Editing a minibinder for N-alpha-acetyltransferase 50

The target is N-alpha-acetyltransferase 50 from Agaricomycetes.

Target sequence: MATPSKTPRISFASLTPNNLGTVRKLNSVLFPIKYSEKFYDGVLLPEVEDFCKLVYYNDVPVGTICCRLETKDDETKLYLMTMGILAPYRSRNLGSKSLELILASAAAHTKPKISKIYLHVQISNHDAKKFYERHGFMEVGVHENYYKKITPHDAWILEKTFE

Starting binder: DVYRFLSPEAREQLRNHPDGPEILSLIREHKKNRKKYRFPPGPDEDADEEIISDDERIREFIKFVFDLAGLDSSTVQ

A model of the two together, with the target as the first chain:
Amino acid sequence: MATPSKTPRISFASLTPNNLGTVRKLNSVLFPIKYSEKFYDGVLLPEVEDFCKLVYYNDVPVGTICCRLETKDDETKLYLMTMGILAPYRSRNLGSKSLELILASAAAHTKPKISKIYLHVQISNHDAKKFYERHGFMEVGVHENYYKKITPHDAWILEKTFE
Amino acid sequence: DVYRFLSPEAREQLRNHPDGPEILSLIREHKKNRKKYRFPPGPDEDADEEIISDDERIREFIKFVFDLAGLDSSTVQ
């Protein structure tokens, strides 16, 4: 009898109304902030399907990444709203593979072309800042009092330009 | 310790489940490693007024794995 494969399988699923409950549960574990219905309405928009994913490890949903598109003055930017991996599943490259998927999708996107991706990192979170910097993001500023109810209140603004 | 989040009923369910030791191990690993973050909290502008405490997030993880295993997550405390 052949033994089962031991290679872990990492996969991603687009968000749908049917799996949104899983996204809500993961977010409630991962983040100290409860997100509004507006947030969840936004992640189901067809225009962001390639940028909002559930992350699976051997068929278990273990993470999320959620983005929105912002267009101003004929420039379209991708805003990374939330990204997280459940603690028992960290250090298995799931965060990097998820971010690489989003970056590749954004770089290839043409209607409209996406010029940049950006995000906020809470000032004290040096591990997150280093993680994004390793993927080509750069600090471009600080948003004072970005977080109203959690401390520290300030956030770094990290940005990656495509092309 | 993780047992403070498990009612007597929750503990009995784990004892009777064939994957109970694995489920308990996941709960312990989550609690141990939960503060090793590389991922920021998301935008505050889309948040409700409510903050989710560290203990509540541990309970939500336990409820999540109970639901996946077919256990009664209402027994988490």

All structures here are computed models, so every effect on binding is a prediction, not a measurement.

1. Problem: What happens when the binder receives R38P in its long loop and F64Y in helix 3? Solution: The candidate is superior by the score and becomes the working design. Y64 keeps the old ring's packing on target K25, L26 and L86, and now hydrogen bonds to the backbone of target P61. Position 38 only grazes the target before and after. The added hydroxyl is the likelier benefit, though neither edit is tested alone.

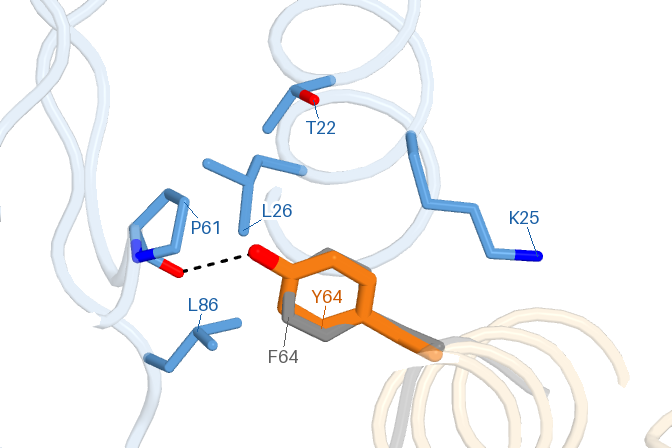
F64Y beside target K25, L26, P61 and L86, with the old side chain gray, the new one orange and target residues blue. Throughout, dashed lines are the polar contacts of just the one model drawn; only those that persist from model to model count as bonds in the text.

2. Problem: How does the binder fare with L26A in helix 2 and F39W in the loop? Solution: It is inferior by the score, and the working design stands. A26 still rests on target P88. The larger W39 reaches target P32 and Q122, but the pose shifts, and binder D46 and D48 lose hydrogen bonds to target S36 and K34. Accommodating the indole may cost more than it gains.

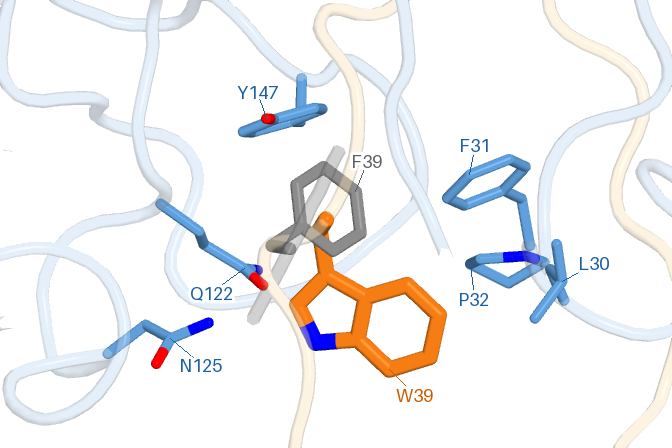
F39W near target P32, Q122 and Y147, with the old binder laid onto the new pose.

3. Problem: What follows from G42V and D44F in the loop, together with Y64N? Solution: By the score, this candidate is far inferior and is dropped. V42 and F44 hardly reach the target, like the residues they replace. N64 packs only on target K25, giving up L26, L86 and the bond to P61. A short polar side chain probably cannot cover this largely hydrophobic patch.

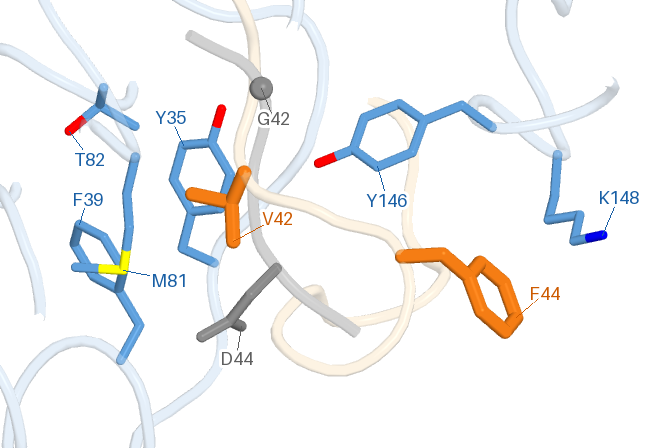
D44F and G42V near target Y35, M81 and Y146, with the old binder overlaid on the new pose.

4. Problem: Do the loop edits Y37N, P40G and P43N change the binder's standing? Solution: The candidate is about level by the score, so the working design stays. All three positions start with faint contacts, and G40 remains that way. N37 hydrogen bonds through its backbone to target N125, while N43 packs on target Y79 and M81 and gains backbone bonds with Y35 and M81. Removing two prolines may loosen the loop enough to offset these gains.

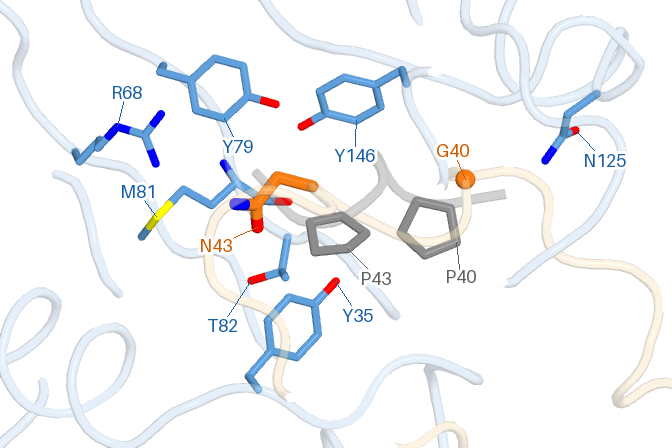
P43N and P40G among target Y35, Y79, M81 and N125.

5. Problem: Where do P41Y and D46H in the loop, plus R57Y in helix 3, leave the binder? Solution: They leave it far inferior by the score, and none is kept. Y41 gains packing on target F31, P32, I33 and Y147. However, H46 loses the salt bridge to target K38 and the backbone bond to S36. Y57 holds only target V29, where arginine also covers F31 and P32 and bonds to the target backbone. Those losses plausibly outweigh the new packing.

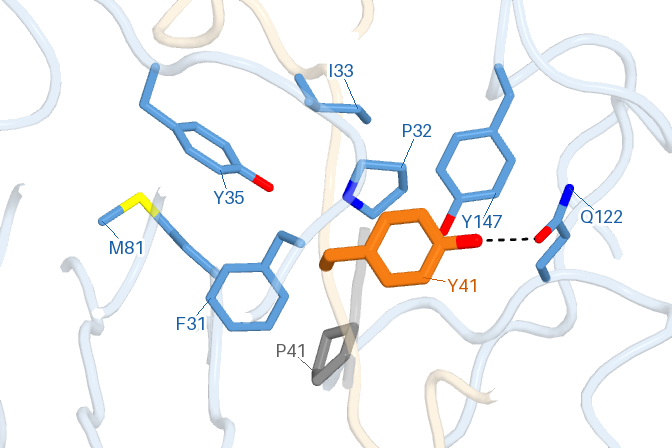
P41Y near target F31, P32, I33 and Y147.

6. Problem: What comes of combining H30W in helix 2 with Y37D and Y64M? Solution: The score rates the combination far inferior, and it is set aside. W30 adds target V29 to its contact with P88, and D37 forms a salt bridge with target R90. M64 retains tyrosine's packing but has no hydroxyl for target P61. Binder D46 and D48 also lose bonds to target S36 and K34, so the blame cannot be pinned on one edit.

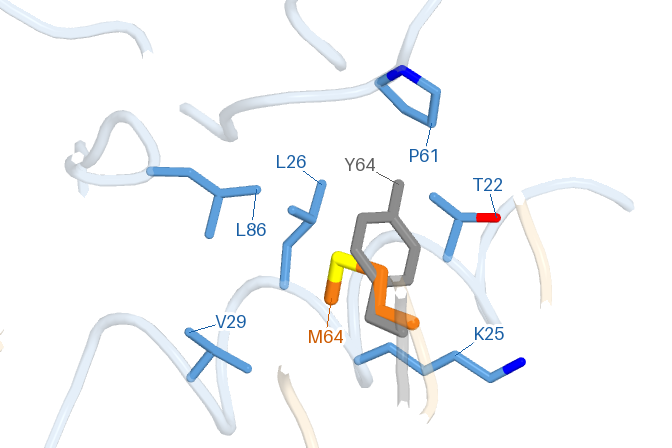
Y64M beside target K25, L26, P61 and L86.

7. Problem: How does a candidate carrying Y37K, P43D and Y64P compare? Solution: It is far inferior by the score, leaving the working design unchanged. The model cannot place it reliably on the target, so contacts offer no explanation. Proline lacks the backbone NH that a helix needs, which makes disruption of helix 3 one possible cause.

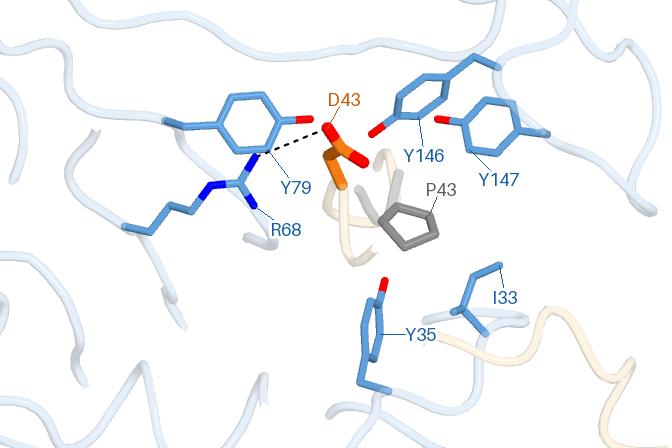
P43D near target Y35, R68, Y79 and Y146.

8. Problem: What is the effect of E29D in helix 2 paired with Y64W? Solution: The pair is far inferior by the score and is discarded. The shorter D29 loses glutamate's packing on target P88. W64 keeps target K25 and L86 and reaches V60 and Y89, but loses L26 and the bond to P61. The larger ring may fit less well, although D29 could share responsibility.

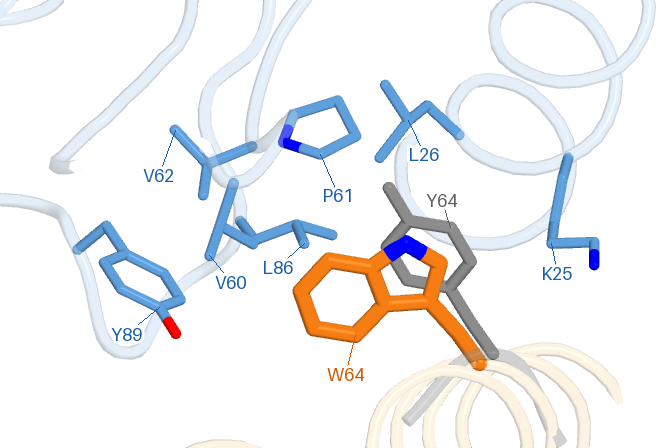
Y64W among target K25, V60, L86 and Y89.

9. Problem: What does H30W do alongside L68F in helix 3? Solution: This candidate is far inferior by the score and goes no further. W30 again spans target V29 and P88, and F68 packs on target P61, where leucine only brushes V60. Meanwhile binder R57 loses its packing on target V29 and F31 and its bond to the L30 backbone. The added bulk may unseat helix 3.

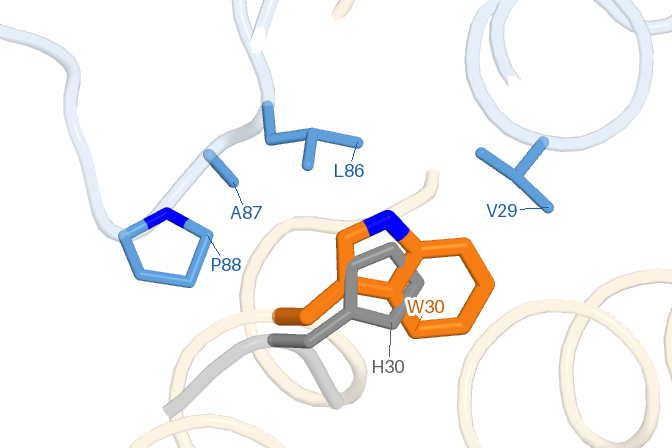
H30W beside target V29, L86, A87 and P88.

10. Problem: How does the binder respond to E45V and A47G in the loop? Solution: The score is essentially unchanged, and the working design is retained. Neither residue at position 45 holds a lasting contact, and position 47 merely skims the target either way. Binder D48 loses its backbone bond to target K34 while binder N33 gains one to target R90. These two side chains seem to contribute little here.

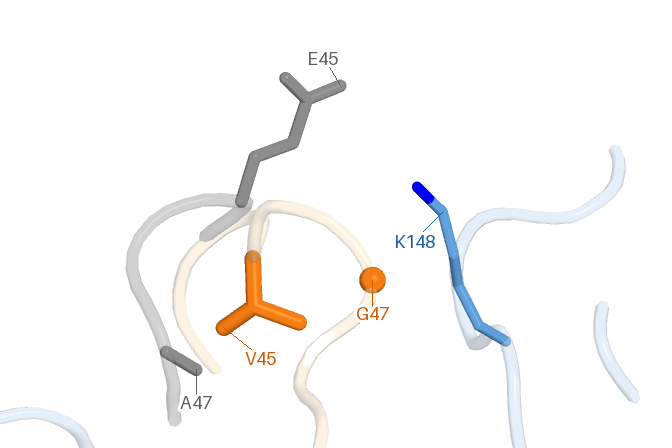
A47G and E45V near target K148, with the old binder laid onto the new pose.

11. Problem: What happens with F61L alone, in helix 3? Solution: The edit makes the binder far inferior by the score, so F61 stays. Phenylalanine bridges target V29, L86 and P88, whereas leucine reaches only V29. Binder H30 picks up contacts with target V29 and L86, apparently without compensating. This hydrophobic patch seems to need the reach of the ring.

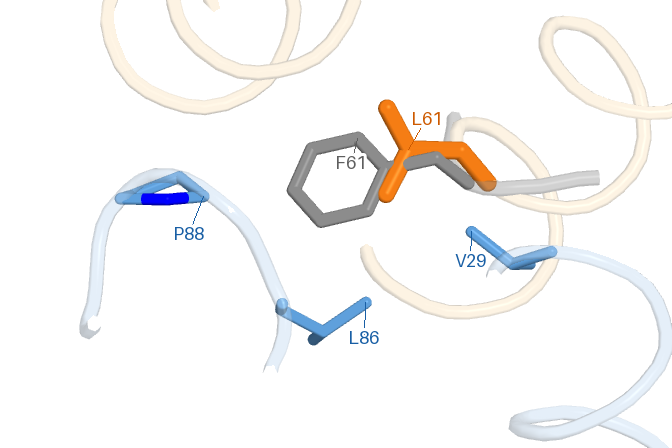
F61L facing target V29, L86 and P88.

12. Problem: What do E29I, P38W and E45D do together? Solution: They leave the binder roughly equal by the score and are not adopted. I29 preserves packing on target P88, and position 45 still has no stable partner. W38 packs on target F131 and Y132, replacing proline's faint contacts. The pose shifts, though, and binder D46 and D48 lose bonds to target S36 and K34, perhaps cancelling the gain.

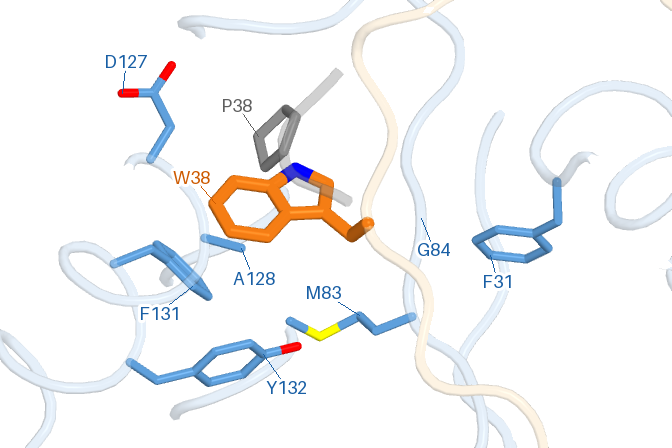
P38W near target F131 and Y132, with the old binder overlaid on the new pose.

13. Problem: How does E29W fare by itself? Solution: By the score it is far inferior, and E29 remains. Tryptophan keeps target P88 and adds A87, but binder R57 loses its hydrogen bonds to the backbone of target V29 and L30. As with the bulkier edits in candidate 9, a large ring on helix 2 may disturb how helix 3 sits.

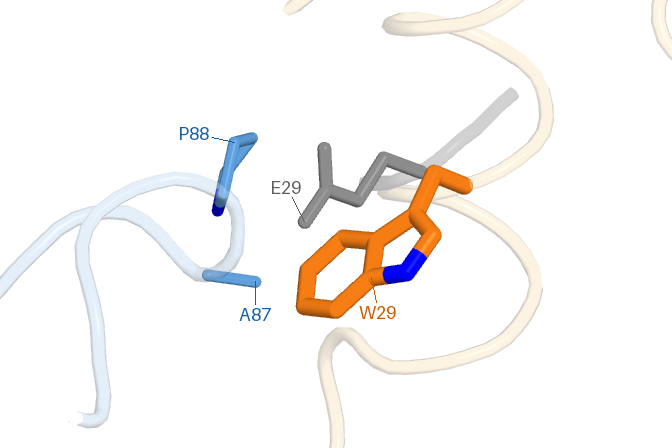
E29W beside target A87 and P88.

14. Problem: What results from the loop edits G42F, P43S and E49D? Solution: The candidate is superior by the score, and all three edits enter the working design. Where glycine makes only glancing contact, F42 packs among target F31, P32, I33, Q122, Y147 and I150. S43 turns proline's weak contacts into hydrogen bonds with target Y79 and Y146 and backbone bonds with Y35 and M81. D49 keeps a backbone bond to target K149 and adds a salt bridge. Filling a mostly hydrophobic pocket while satisfying nearby polar groups probably helps, but the individual shares are unknown.

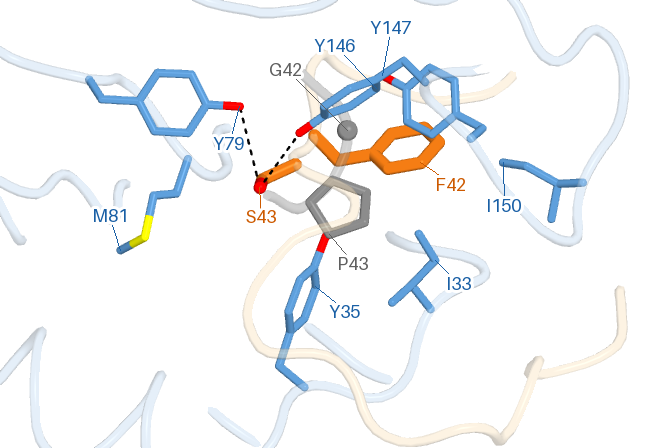
G42F and P43S among target I33, Y35, Y79, M81, Y146, Y147 and I150.

15. Problem: What does E60H, in helix 3, do on its own? Solution: It is superior by the score and is carried forward. Glutamate's salt bridge to target K25 disappears. Histidine instead packs on target S28 and V29 and hydrogen bonds to both the side chain and backbone of S28. A ring that packs and bonds at once appears to be worth more here than the charge pair.

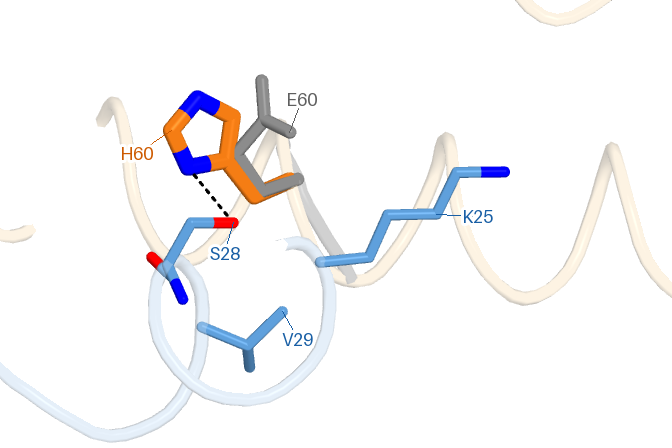
E60H beside target K25, S28 and V29.

16. Problem: How do F42R, A47P and H60R affect the binder? Solution: The result is far inferior by the score, and the working design holds. R42 leaves phenylalanine's pocket for target Y35, F39 and M81, bringing its positive charge close to target R68. Binder S43 loses contacts with target Y35 and Y79. R60 still packs on target S28 but drops the hydrogen bonds, while position 47 stays marginal. The vacated pocket and charge repulsion are plausible causes.

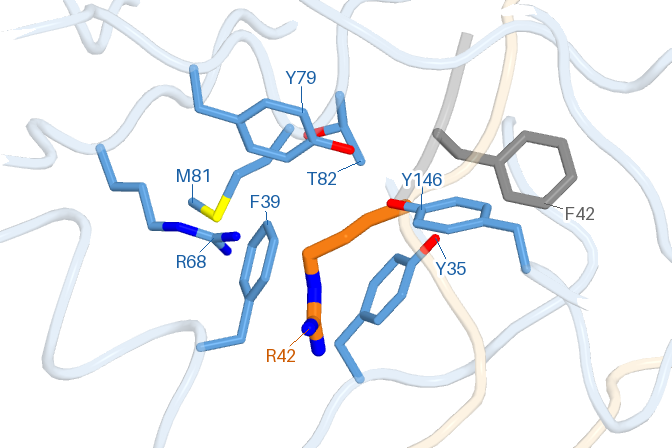
F42R near target Y35, F39, R68 and M81.

17. Problem: What is the outcome of E29K with R57M? Solution: The candidate is about even by the score, so neither edit is taken up. K29 keeps the packing on target P88, though it lies near the like-charged R92. M57 covers target V29, F31 and P32 as arginine does, and adds L30. Packing by a long, flexible side chain may matter more than charge at position 57.

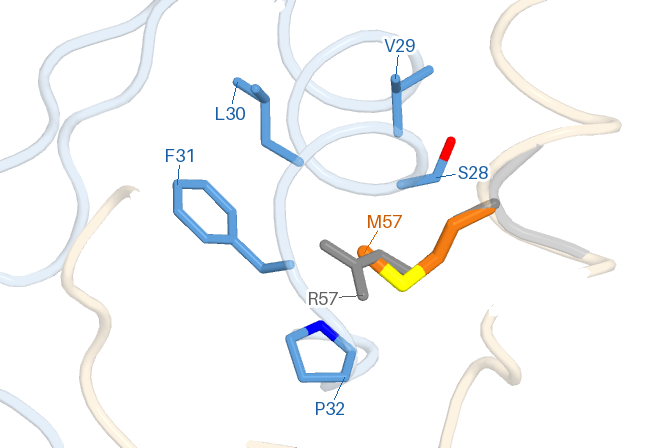
R57M against target V29, L30, F31 and P32.

The best design overall is candidate 15, which carries R38P, G42F, P43S, E49D, E60H and F64Y. It is far superior to the start by the score, and its predicted interface is confident.

Final binder: DVYRFLSPEAREQLRNHPDGPEILSLIREHKKNRKKYPFPPFSDEDADDEIISDDERIRHFIKYVFDLAGLDSSTVQ

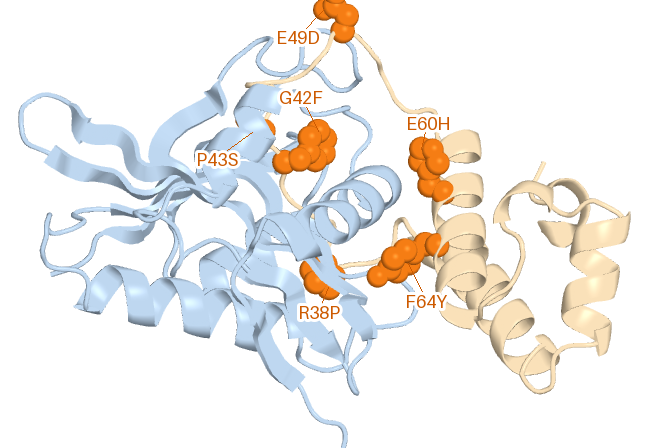
The final complex, with the target pale blue, the binder pale orange and side chains that differ from the start as orange spheres.

The predictions favor a binder that combines helix packing with a well-anchored loop. On helix 3, they favor phenylalanine at 61 across target V29, L86 and P88, tyrosine at 64 bonding to the target P61 backbone, and histidine at 60 against target S28. Position 57 accepts arginine or methionine over target V29, F31 and P32. On helix 2, position 29 tolerates glutamate, isoleucine or lysine against target P88.

In the loop, the models favor phenylalanine at 42 in the pocket around target F31, I33 and Y147, with a small hydrogen-bonding serine at 43. Acidic binder residues D46, D49 and E50 meet target K38, K149 and K34, respectively.

The predictions argue against shrinking F61 or placing tryptophan at 29. On evidence from combined edits only, they also disfavor tryptophan at 30, arginine at 42 and swapping Y64 for asparagine, methionine, proline or tryptophan. Extra contacts tend not to pay when they displace those the binder already makes.